The target is a CSD domain-containing protein from Pseudomonas.

Target sequence: MSATTGKTGKVVEYDEEEHYGYIDYKHNGKRVYLPHEQAKGLGLEDDTEVTFDITMVDSVPHATNVKRK

Starting nanobody, numbered sequentially along the chain: QVQLQESGGGLVAAGGSLRLSCAASGNSIRNWVMGWYRQAPGKERELVASISSYGRTYYADSVKGRFTISRDNAKNTVYLAMASLKPEDTAVYYCAAVFAIGGSERRLGRITFDYWGQGTQVTVSS

Every structure and binding effect described here is computed, not measured.

Does S104H/T112H make the binder–target association less stable?

Prediction: Yes, far less stable. Both positions lie in the binder's CDR3 loop. In the baseline, the best design so far, S104 hydrogen-bonds to target D15 and rests against E17, while T112 hydrogen-bonds to target E13 and R31. The mutant has no reliable pose. Histidine rings may be too bulky to replace these small hydroxyl-bearing side chains.

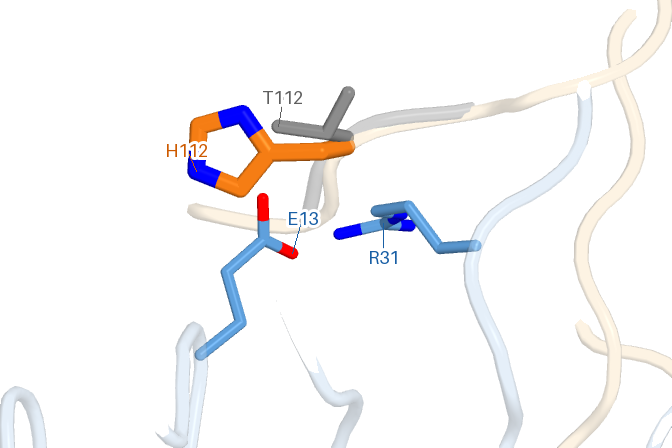
T112H overlaid on the baseline pose near target E13 and R31, with the old side chain gray, the new one orange and target residues blue. Throughout, dashed lines are the polar contacts of just the one model drawn; the text counts only contacts that most of the models share.

What happens to affinity when G103P/R107K is introduced into CDR3?

Prediction: Affinity falls. The G103 backbone hydrogen-bonds to target E18, but proline, which has no amide hydrogen, only grazes it. K107 keeps arginine's contact with target D15 and gives up E13. Elsewhere, binder W32 settles against target V60, but the bonds from binder Y54 to target E18 and binder I101 to target Y33 disappear.

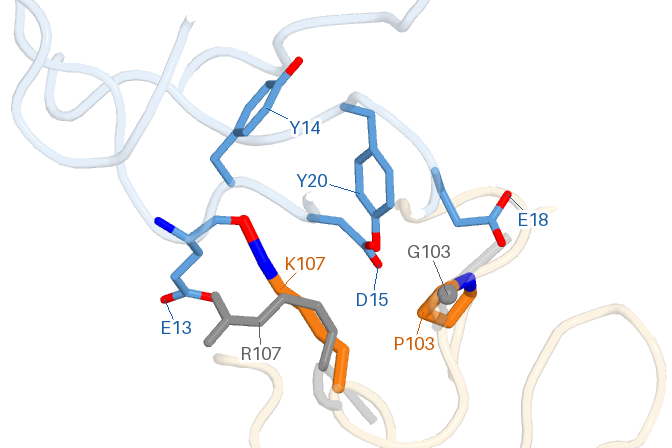
G103P and R107K near target E13, D15, E18 and Y20.

How would you characterise the impact of Y54R/F99E/A100M on the bound state?

Prediction: It is strongly destabilised, with no convincing pose left. In the baseline, Y54 in CDR2 hydrogen-bonds to target E18. In CDR3, A100 touches target Y20 and F99 lies against target Y33, V60 and H62. Putting a charged glutamate on that largely nonpolar patch is a plausible cost, though the other mutations could contribute.

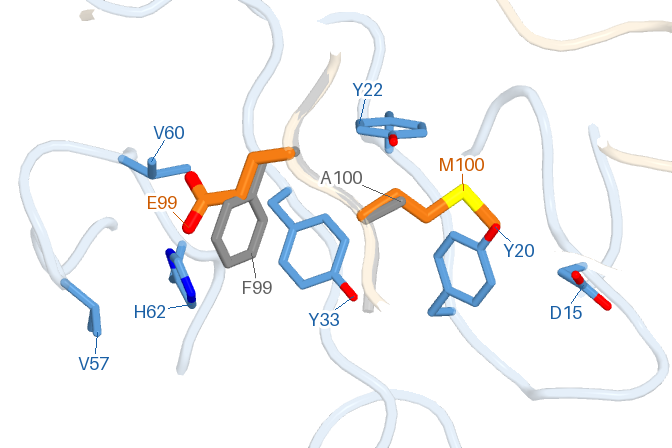
F99E and A100M on the baseline pose, with target Y20, Y33, V60 and H62.

True or false: S104H/R107K/L108P would cost the binder some of its binding.

Prediction: True, much of it is lost, and the model cannot place the binder with confidence. S104 and R107 both normally meet target D15. Their CDR3 neighbour L108 has no lasting target contact, but proline could distort the loop. Both designs containing S104H fare badly, though neither tests it alone.

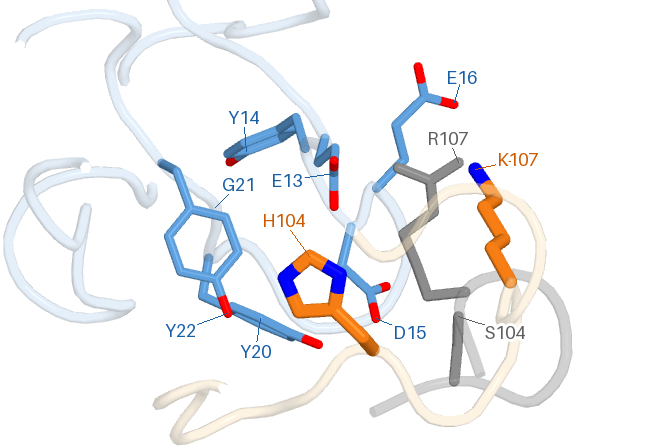
S104H and R107K on the baseline pose, near target E13 and D15.

Is the R30T/D114T variant worth pursuing for binding?

Prediction: No, it binds far worse and finds no settled pose. Binder R30, in CDR1, makes no consistent contact. D114, late in CDR3, forms a salt bridge with target R31 and a backbone hydrogen bond with target K30. Threonine removes the negative charge facing this basic pair, which seems the likelier cause.

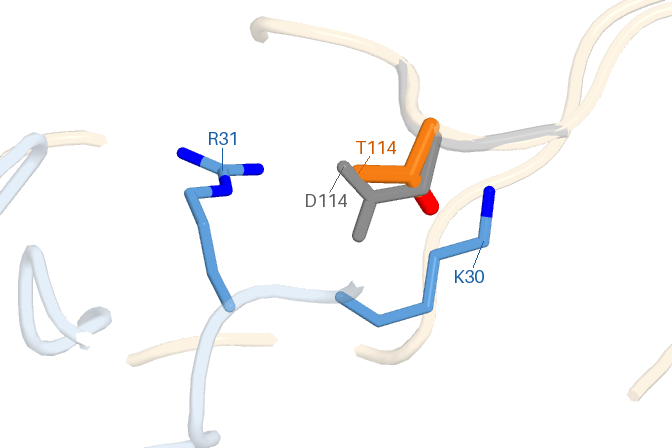
D114T on the baseline pose, beside target K30 and R31.

Does V98A/S104N/R107K make the association less stable?

Prediction: Yes, stability drops. Shrinking V98 in CDR3 nearly removes its contact with target Y22. N104 still hydrogen-bonds to target D15 but loses serine's backbone bond there and its contact with E17. K107 trades packing on target E13 and D15 for a hydrogen bond to the Y14 backbone. Gains elsewhere, including binder Q1 bonding to target S59, apparently do not compensate.

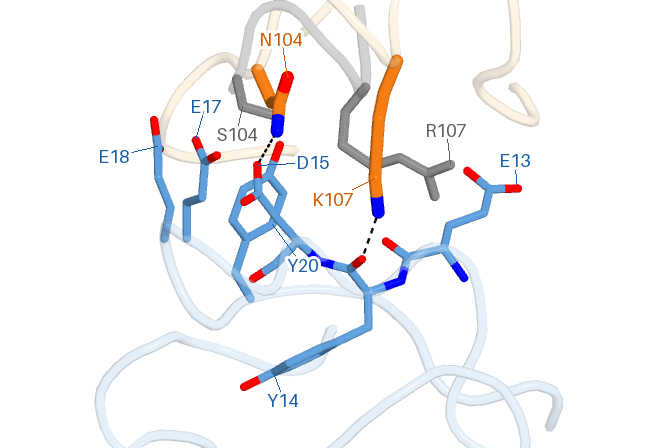
S104N and R107K near target E13, Y14, D15 and E17.

What happens to affinity when W32F/F99Y is introduced?

Prediction: Affinity rises, and this design becomes the baseline. Y99 keeps phenylalanine's packing on target Y33, V60 and H62 and its backbone bond to Y22, while the added hydroxyl hydrogen-bonds to target D58 and H62. In CDR1, F32 only brushes target V60, as tryptophan does. Binder N31 gains a bond to target D58, and binder Y54 loses its bond to E18. The contacts point to the tyrosine, but the two mutations are not tested separately.

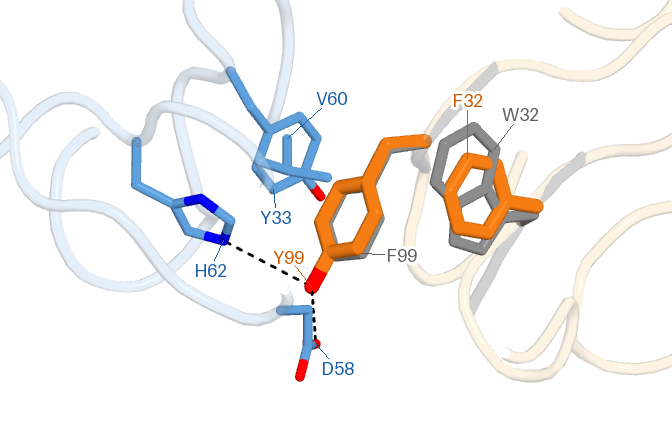
W32F and F99Y with target Y33, D58, V60 and H62.

How does G103Y/R106F/D114Y affect the bound state?

Prediction: It is severely destabilised, and no dependable pose emerges. In the baseline, R106 in CDR3 forms a salt bridge with target E17, and D114 forms another with target R31. Aromatic rings can replace neither. A tyrosine at 103 may also crowd the spot where glycine's backbone meets target E18.

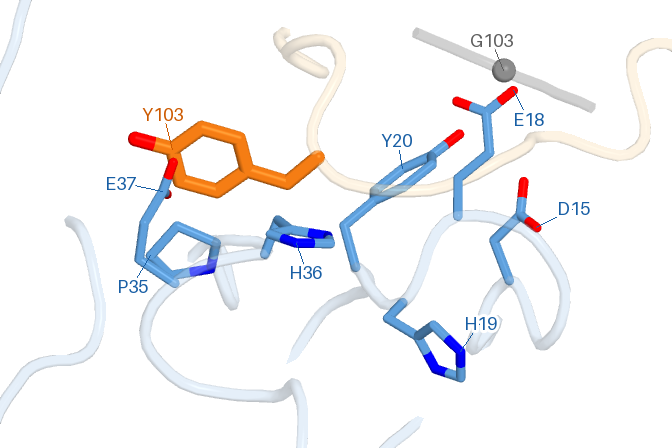
G103Y on the baseline pose, near target D15, E18 and Y20.

True or false: Y99F/G103D/D114G would cost the binder some of its binding.

Prediction: True, the loss is large and the pose is uncertain. F99 lacks the hydroxyl that reaches target D58 and H62, D103 brings a negative charge near target E18, and G114 cannot pair with target R31. The starting design docks with F99, so the other two mutations are stronger suspects.

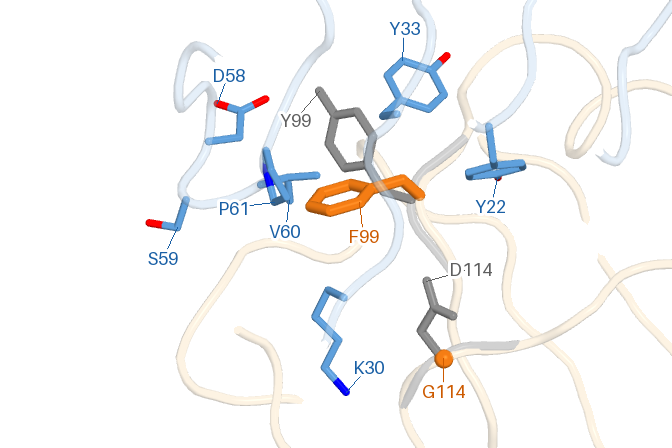
Y99F and D114G on the baseline pose, with target K30, Y33, D58 and V60.

Is the G26Y/R107I variant worth pursuing for binding?

Prediction: No, it binds much worse. Position 26, in CDR1, has no regular target contact as either residue. I107 still touches target D15 but loses arginine's packing and salt bridge with E13, and binder Y99 stops packing against target D58. The lost charge pair may matter here, as may an indirect effect of tyrosine on CDR1's shape.

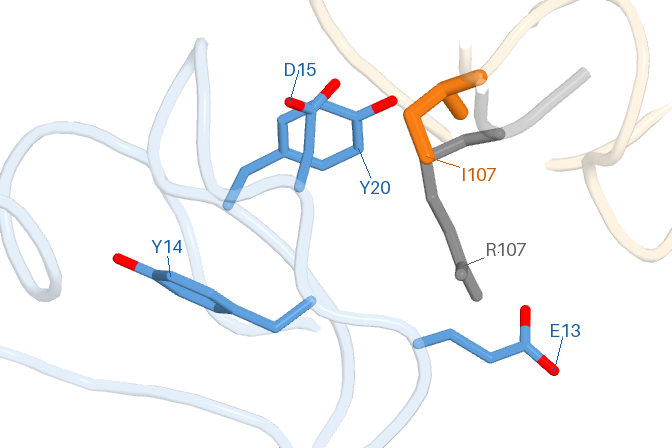
R107I near target E13, Y14, D15 and Y20.

Does Y99W/G102D/R106Y make the association less stable?

Prediction: Yes, markedly, leaving no trustworthy pose. Tryptophan is larger than Y99 and lacks its hydroxyl. G102, in CDR3, only skims target E18 and Y20, so aspartate there could put like charges close together. Y106 meanwhile gives up the charge that pairs with target E17.

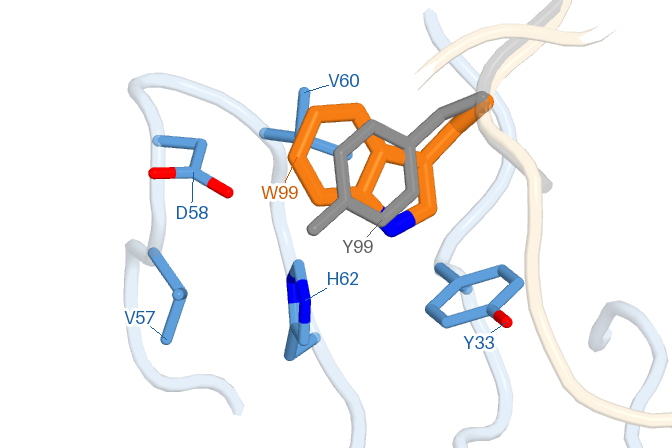
Y99W on the baseline pose, with target Y33, D58, V60 and H62.

What happens to affinity when I101L/I111L/T112S is introduced into CDR3?

Prediction: Affinity falls. L101 keeps the backbone bond to target Y33 and adds packing there, while position 111 stays only loosely in touch. S112 preserves threonine's hydrogen bonds but, lacking its methyl group, no longer packs against target R31. The R56 salt bridge to target E18, the Y99 bond to target H62 and the A100 contact with target Y20 also go, suggesting that these conservative swaps shift the fit.

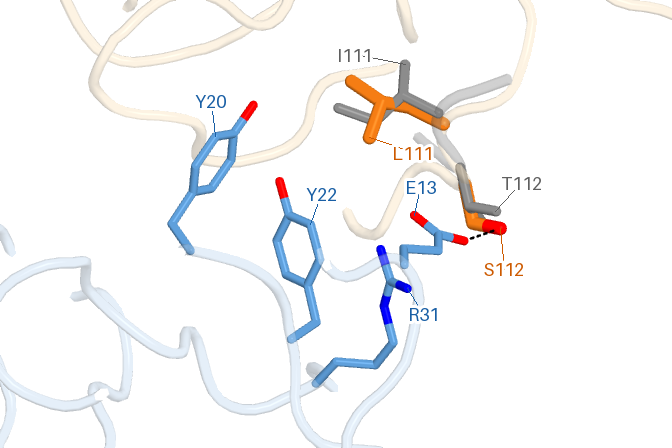
I111L and T112S with target E13, Y20, Y22 and R31.

How would you characterise the impact of V98M/I111V/T112I on the bound state?

Prediction: It is heavily destabilised, with no clear docking position. Methionine puts a longer chain where V98 fits against target Y22, and I111V trims a marginal contact. Isoleucine at 112 is branched like threonine but has no hydroxyl for target E13. That may help explain why the serine design keeps its pose while this one does not.

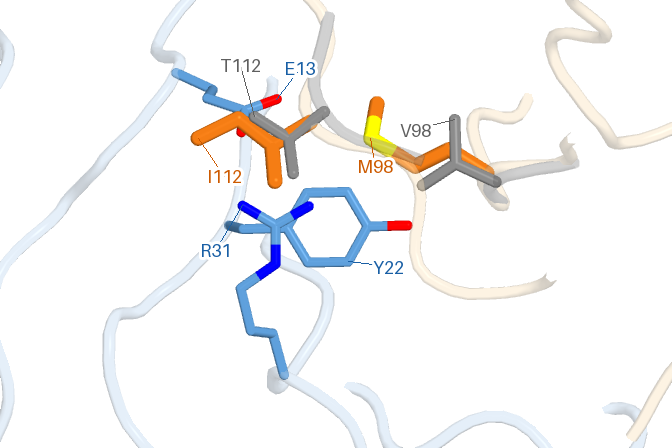
V98M and T112I with target E13, Y22 and R31.

True or false: N31Y/Y99F/G103R would cost the binder some of its binding.

Prediction: True, a great deal is lost, and no pose is well supported. Binder N31 and Y99 both hydrogen-bond to target D58, and this design replaces both partners. Arginine at 103 might seem suited to target E18, but its length could be hard to accommodate.

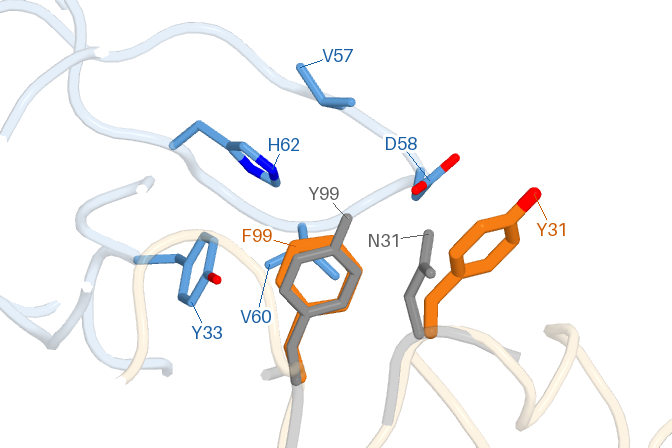
N31Y and Y99F on the baseline pose, near target Y33, D58 and H62.

Is the S52T/G103V/R107I variant worth pursuing for binding?

Prediction: Yes, it binds better and becomes the baseline. Position 52, in CDR2, has no steady contact before or after. V103 trades glycine's backbone bond to target E18 for packing on Y20, and I107 moves from target E13 and D15 to E18 and Y20. Binder S104 now hydrogen-bonds to target E18, and R106 gains a salt bridge to target D15, although the R56 salt bridge, the Y99 bond to target H62 and the I101 bond to target Y33 are lost.

The loop seems to resettle with two branched, nonpolar side chains on the target's Y20 ring. R107I also appears in the much weaker G26Y/R107I design, so its value probably depends on the accompanying mutations.

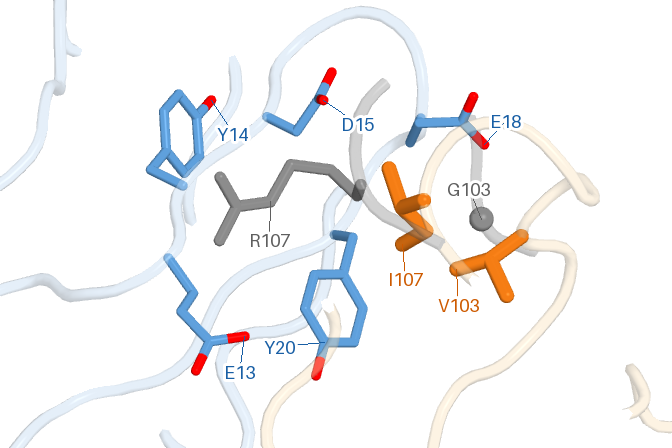
G103V and R107I near target E13, D15, E18 and Y20.

Does N27D/V98F/D114I make the association less stable?

Prediction: Yes, much less stable, with the binder's placement unresolved. N27, in CDR1, hydrogen-bonds to the backbone of target D58, where aspartate could be repelled by the acidic side chain. Phenylalanine may overfill the space V98 occupies against target Y22, and I114 cannot form the salt bridge to target R31.

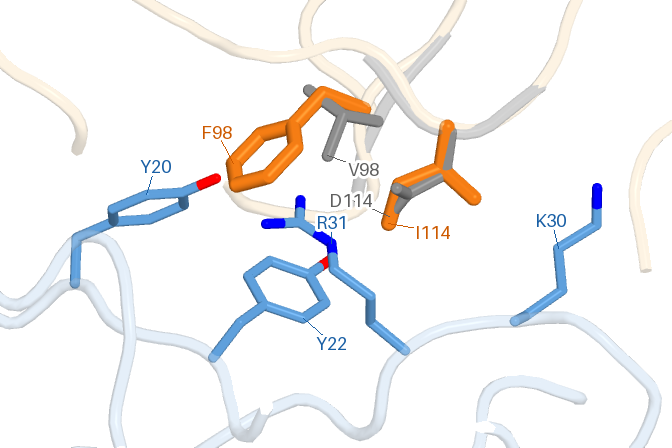
V98F and D114I on the baseline pose, with target Y22, K30 and R31.

What happens to affinity when I107Y/R110S is introduced into CDR3?

Prediction: Affinity falls sharply, and the pose becomes unreliable. In the baseline, I107 nestles against target E18 and Y20, and R110 forms a salt bridge with target D15. Tyrosine may not fit isoleucine's space, and serine removes a positive charge from beside an acidic patch.

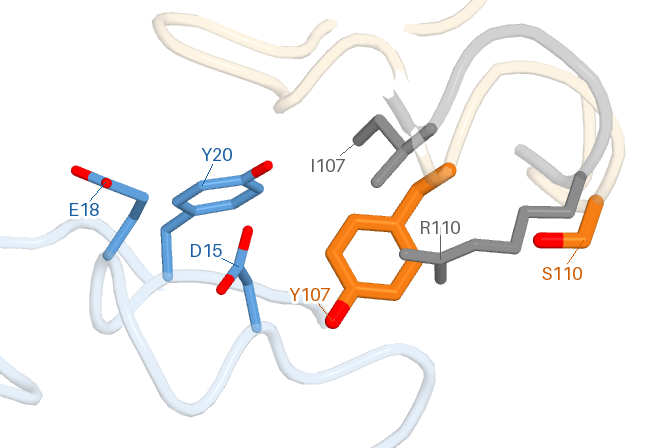
I107Y and R110S with target D15, E18 and Y20.

The best design overall carries W32F/S52T/F99Y/G103V/R107I. It has a confidently modelled interface and is predicted to bind far better than the starting nanobody.

Final sequence: QVQLQESGGGLVAAGGSLRLSCAASGNSIRNFVMGWYRQAPGKERELVASITSYGRTYYADSVKGRFTISRDNAKNTVYLAMASLKPEDTAVYYCAAVYAIGVSERILGRITFDYWGQGTQVTVSS

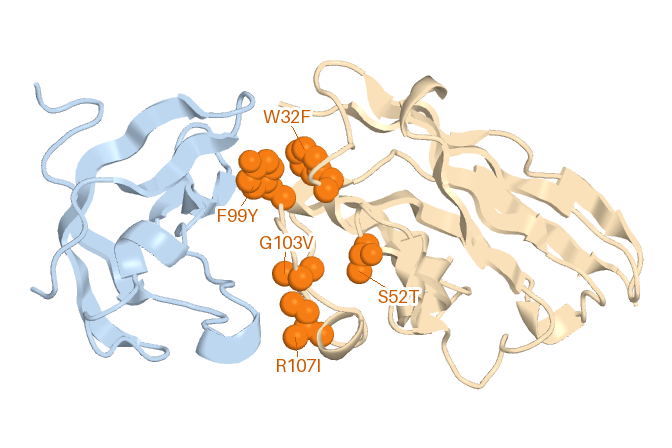
The final complex, with the target pale blue, the binder pale orange and side chains that differ from the start as orange spheres.

The predictions favor a binder that works mainly through CDR3, though each design changes several residues, so single-position preferences are inferences. Position 99 suits tyrosine, whose ring covers target Y33, V60 and H62 and whose hydroxyl reaches D58, supported by binder N27 and N31. Compact nonpolar side chains suit the target's other tyrosines: V98 against Y22, and A100, V103, I107 and I111 against Y20.

Around those rings, the predictions favor matched charges and small hydrogen-bonding groups. Binder R106 and R110 face the acidic patch of target D15, E17 and E18, with S104 bonding to E18. Binder T112 links target E13 and R31, while D114 pairs with target R31 and, alongside Y115, meets K30.

The changes to avoid are those that recur in designs predicted to bind worse: removing the charge at 106 or 114, losing the hydroxyl at 112, resizing V98, replacing Y99, or putting large or charged side chains at 103 and 104.